The surface that this nanobody covers on its target, a SpoIIAA-like protein from Rufibacter, is a stretch of β-strands bordered by loops and a helix. It mixes hydrophobic side chains with charges of both signs.

Target sequence: MTFRIIDTGMVTIARNPFYQLRVEETENRLYIIIKGAWDTQQELSHYAGHIKEALAILHPGFSILCDMREMGECSAAVQEIFLNVQRMIMAAGVDQIAEVHTLHNPGSEMAIELAKESKIPLNIFDSPEDALAWLSDLPTQP

Starting nanobody: QVQLQESGGGLVQPGGSLRLSCAASGTISDILEMGWYRQAPGKERELVASIFIGGSTEYAESVEGRFTISRDNVKNTLYLQMNSLKPEDTAMYYCRDDDRESWGQGTQVTVSS

All structures and binding changes here are computed, not measured. Each mutant is made from and compared with the reference, the best design so far. Numbering is sequential along each chain, with no antibody scheme.

## Asp30Asn and Asp98Ser

Predicted binding under Asp30Asn and Asp98Ser is essentially preserved. In CDR1, Asn30 keeps the backbone hydrogen bond to target Arg69 and removes a negative charge near target Glu129. In CDR3, Ser98 gives up a salt bridge to target Arg15. Gain and loss may cancel, and the starting design remains the reference.

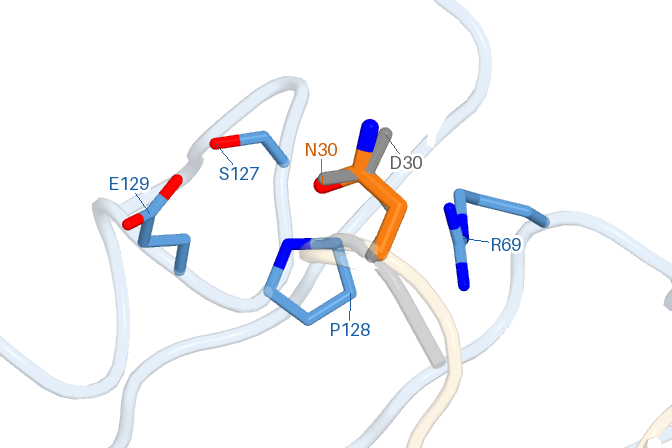
Asp30Asn, with the old side chain gray, the new one orange, and target Arg69, Ser127, Pro128 and Glu129 blue. These views use one predicted model apiece and draw its polar contacts as dashes; a bond that most other predictions lack is treated as absent in the text.

## Ser29Asn and Gly54Leu

For Ser29Asn with Gly54Leu, the prediction is greatly reduced binding. In the reference, Ser29 hydrogen-bonds to target Glu129, and Gly54 in CDR2 grazes target Leu132. The mutant cannot be placed reliably, so crowding by leucine is only a possibility.

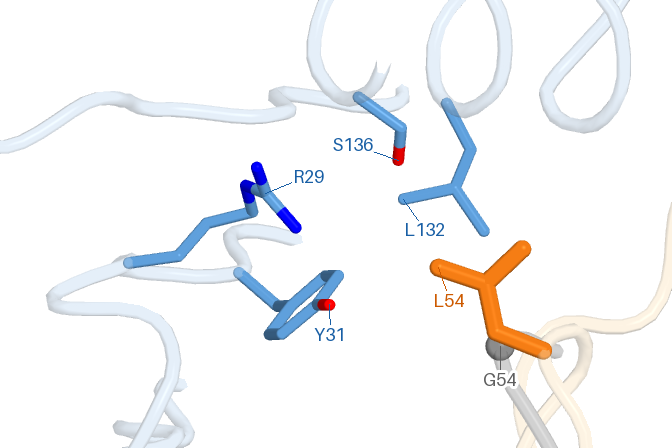
Gly54Leu, laid onto the reference pose, near target Tyr31 and Leu132.

## Glu33Ala and Asp98Trp

With Glu33Ala and Asp98Trp, the modelled interaction is undermined. Both original carboxylates pair with target Arg15, and Glu33 also pairs with target Arg22. No dependable pose emerges, perhaps because these arginines lose two partners at once.

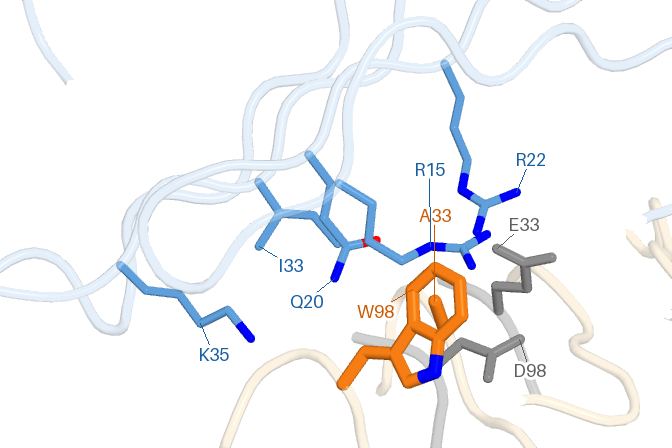
Glu33Ala and Asp98Trp with target Arg15, Gln20 and Arg22.

## Ser29Gly and Gly54Ser

Under Ser29Gly and Gly54Ser, predicted affinity moves upward. Position 29 loses its hydrogen bond to target Glu129, but the binder's Asn73 supplies another, while the new Ser54 hydroxyl reaches target Glu24. Either edit could be responsible, and both pass into the new reference.

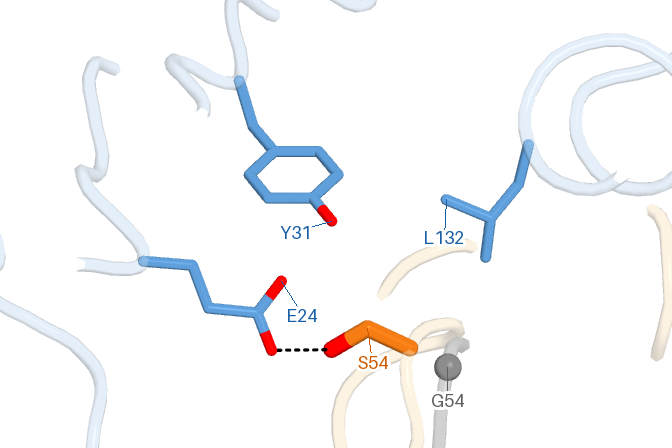
Gly54Ser among target Glu24, Tyr31 and Leu132.

## Phe52Leu and Arg100His

Computed binding under Phe52Leu and Arg100His is impaired. Leu52 lies against target Met10 and Tyr31, as phenylalanine does. His100 hydrogen-bonds to target Glu70 and eases a like-charge approach to target Arg69. These contacts do not explain the loss, and neither edit is kept.

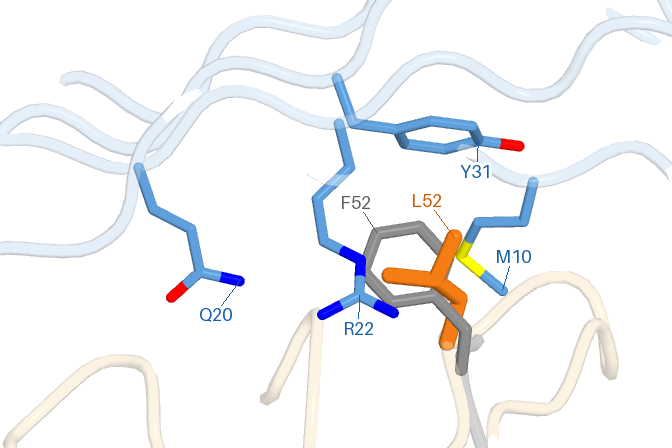
Phe52Leu beside target Met10, Arg22 and Tyr31.

## Asp30Asn and Ile53Ser

Asp30Asn with Ile53Ser is predicted to reduce binding sharply. In the reference, Ile53 rests on the target helix at Pro128, Glu129 and Leu132; the mutant's placement is uncertain. Since Asn30 is tolerated in an earlier pairing, loss of this hydrophobic contact is the likelier cause.

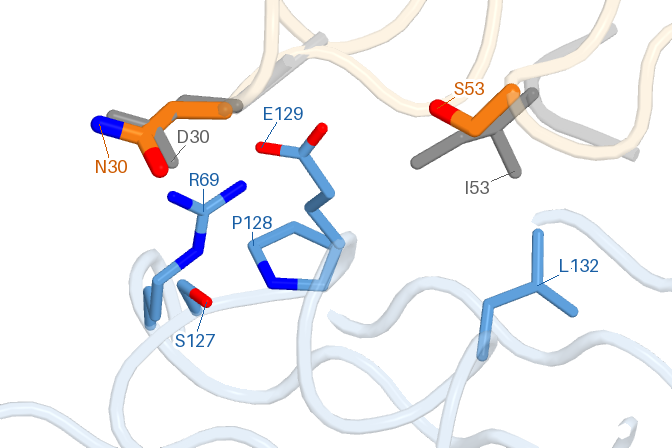
Asp30Asn and Ile53Ser with target Arg69, Pro128, Glu129 and Leu132.

## Phe52Tyr

Owing to Phe52Tyr, the computed interaction is weakened. The ring stays on target Met10 and gains a hydrogen bond to target Arg22, but leaves target Tyr31. The new bond may not repay that loss and the cost of taking a hydroxyl out of water. The reference stands.

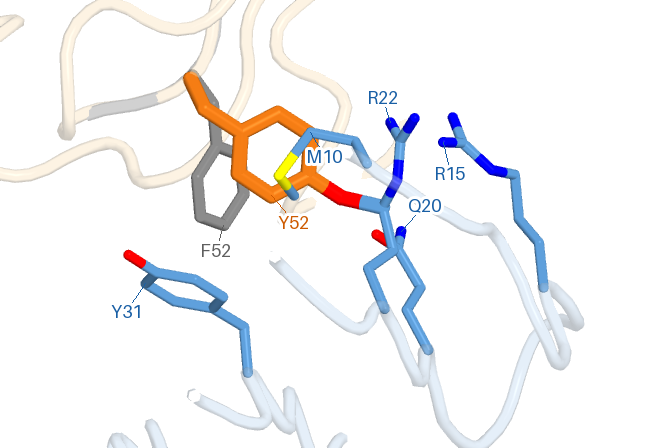
Phe52Tyr near target Met10, Arg22 and Tyr31.

## Asp98Glu and Asp99Val

Under Asp98Glu and Asp99Val, expected affinity rises. Asp99 sits near another acid, target Asp67, whereas Val99 meets target Ile33 and makes a backbone hydrogen bond to target Lys35. Position 98 makes little contact before or after. Exchanging repulsion for nonpolar contact plausibly helps, although the edits are not separated. Both enter the reference.

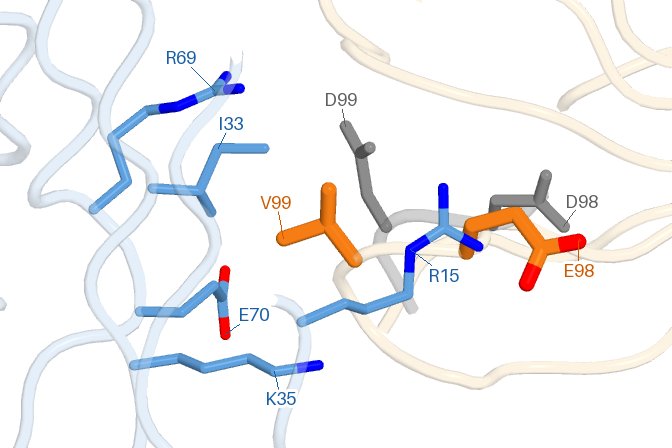
Asp98Glu and Asp99Val with target Arg15, Ile33 and Lys35.

## Leu32Phe

Modelled binding under Leu32Phe is about the same. Phenylalanine retains leucine's contacts with target Ile33, Asp67 and Pro128 and extends to target Leu65. The ring evidently fits, but brings no clear advantage and is not adopted here.

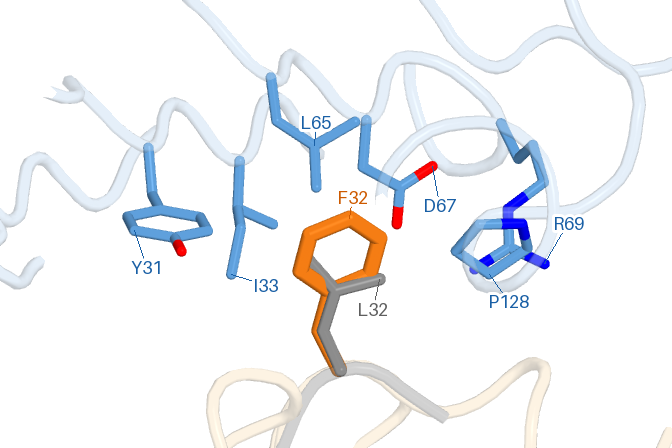
Leu32Phe among target Ile33, Leu65, Asp67 and Pro128.

## Leu32Phe and Arg100Tyr

For Leu32Phe with Arg100Tyr, the prediction is enhanced binding. Phe32 again reaches target Leu65. Tyr100 leans on target Lys35, giving up arginine's salt bridge to target Glu70 but also its repulsion from target Arg69. Since Leu32Phe alone is neutral, tyrosine makes the difference, possibly in concert with Phe32. This mutant becomes the reference.

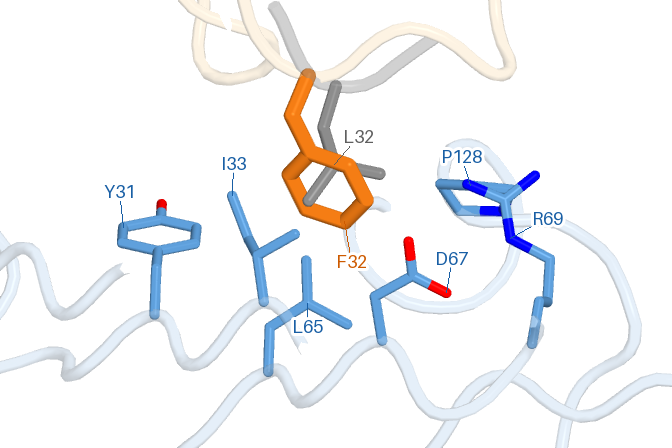
Leu32Phe in the double mutant, with target Ile33, Leu65 and Pro128.

## Phe32Leu and Ile53Val

With Phe32Leu and Ile53Val, the predicted interaction is severely undermined. Leu32 falls short of target Leu65, although Val53 still touches target Pro128 and Leu132. The binder's Ser54 also loses its bond to target Glu24. Trimming two side chains that share a hydrophobic patch may loosen the whole fit.

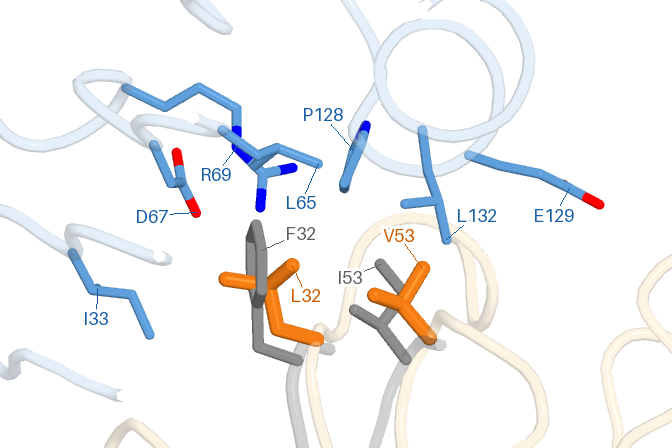
Phe32Leu and Ile53Val with target Leu65, Pro128 and Leu132.

## Ser54Val and Thr57Gln

Under Ser54Val and Thr57Gln, computed affinity falls steeply. Val54 exchanges the hydrogen bond to target Glu24 for contact with target Tyr31 and Leu132, while position 57 remains peripheral. The lost hydroxyl or the added branch at 54 is the more probable cause.

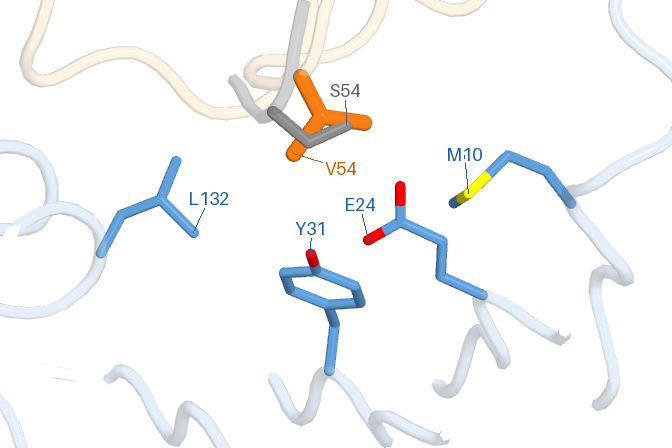
Ser54Val beside target Glu24, Tyr31 and Leu132.

## Ser54Tyr

Predicted binding under Ser54Tyr is greatly impaired. Serine's link to target Glu24 has no identifiable replacement, because the complex cannot be modelled with confidence. Together with the leucine and valine mutants, this single edit suggests that position 54 has little room.

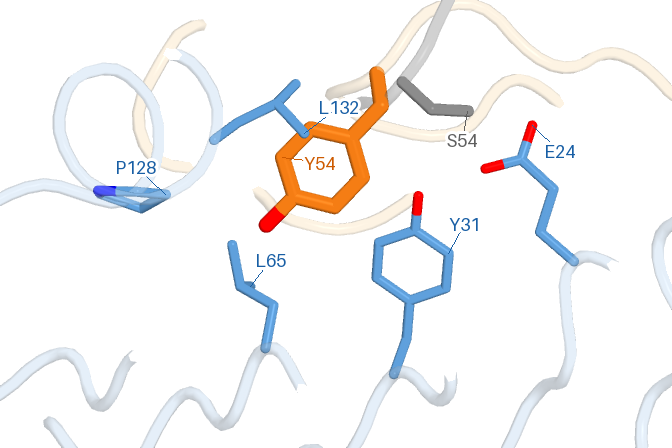
Ser54Tyr with target Glu24, Tyr31 and Leu132.

## Phe52Leu and Glu58Asp

Phe52Leu with Glu58Asp is expected to reduce binding heavily. Phe52 spans target Met10, Arg22 and Tyr31, but leucine holds only the methionine. Asp58 touches target Thr8, where glutamate only skims the surface. The binder shifts and its Val99 parts from target Lys35, so the damage may extend beyond the edited sites.

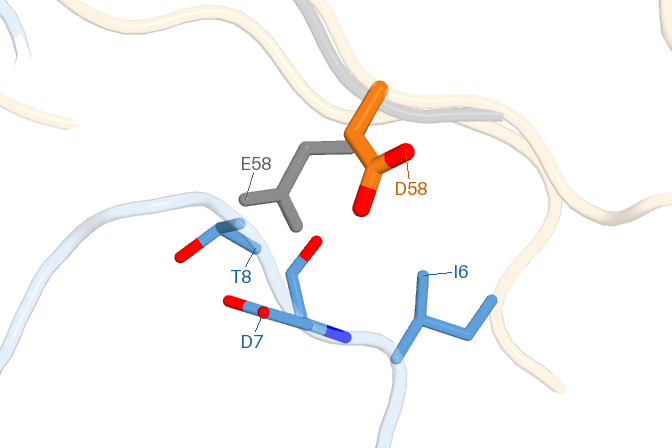
Glu58Asp near target Ile6, Asp7 and Thr8, with the old binder laid onto the new pose.

## Asp30Val and Val99Asp

Owing to Asp30Val and Val99Asp, the modelled interaction is much weakened. Val30 keeps the backbone hydrogen bond to target Arg69 but cannot form aspartate's salt bridge with it. Asp99 keeps its backbone bond to target Lys35 but loses valine's packing there, and returns a charge beside hydrophobic target Ile33. Either could be costly, and the reference is unchanged.

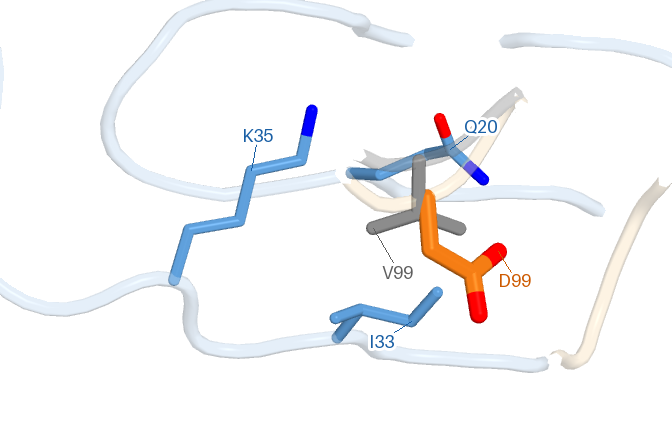
Val99Asp with target Gln20, Ile33 and Lys35.

## Phe52Ile

Under Phe52Ile, predicted affinity moves upward. Isoleucine retains target Met10 and Tyr31 and releases target Arg22. The pose adjusts: binder Gly29 forms a main-chain hydrogen bond with target Glu129 as binder Asn73 lets go of it, and binder Phe32 reaches target Tyr31. Both Leu52 mutants fare worse, albeit with companion edits, so β-branched shape may matter more than smaller size. Ile52 is kept.

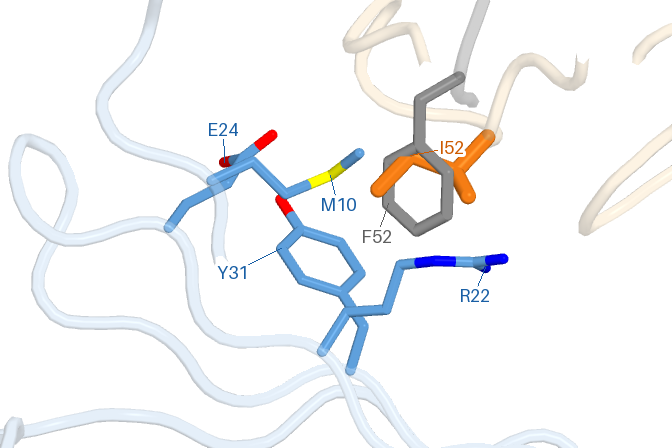
Phe52Ile among target Met10, Arg22, Glu24 and Tyr31.

## What the target asks of a binder

The Phe52Ile mutant is the best design overall, with a confidently modelled interface and far better predicted binding than the start. It also carries Ser29Gly, Leu32Phe, Gly54Ser, Asp98Glu, Asp99Val and Arg100Tyr.

Final sequence: QVQLQESGGGLVQPGGSLRLSCAASGTIGDIFEMGWYRQAPGKERELVASIIISGSTEYAESVEGRFTISRDNVKNTLYLQMNSLKPEDTAMYYCRDEVYESWGQGTQVTVSS

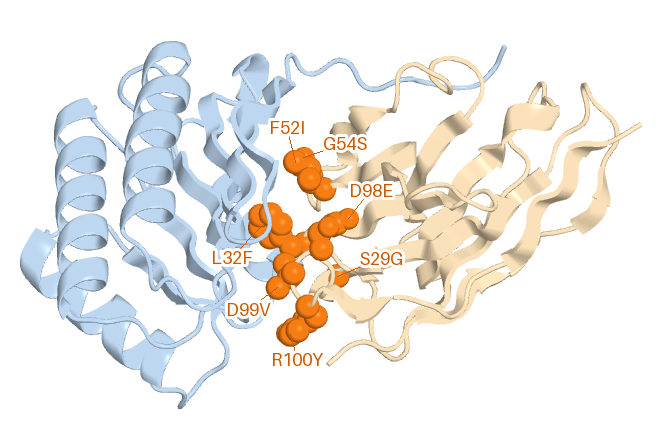
The final complex, with the target pale blue, the binder pale orange, and side chains that differ from the start as orange spheres.

The predictions favor a hydrophobic centre made of binder positions 32, 52 and 53. Phenylalanine at 32 covers target Tyr31, Ile33 and Leu65, isoleucine at 52 meets target Met10 and Tyr31, and isoleucine at 53 lies on the helix. Beside them, position 54 does best with a small serine able to reach target Glu24. In CDR3, uncharged Val99 and Tyr100 are preferred near target Asp67, Arg69 and Glu70, where either charge can meet its like.

Around this centre, the favored design presents acids at 33, 58 and 98 to target Arg15, the first two also pairing with target Arg22, and another at 101 to target Lys35. Binder Gly29 and Asp30 add backbone hydrogen bonds. The predictions disfavor bulk at 54 and tyrosine at 52. On the weaker evidence of paired edits, they also disfavor leucine at 52, a smaller side chain at 53, aspartate at 99, and removing the acids at 33 and 98 together.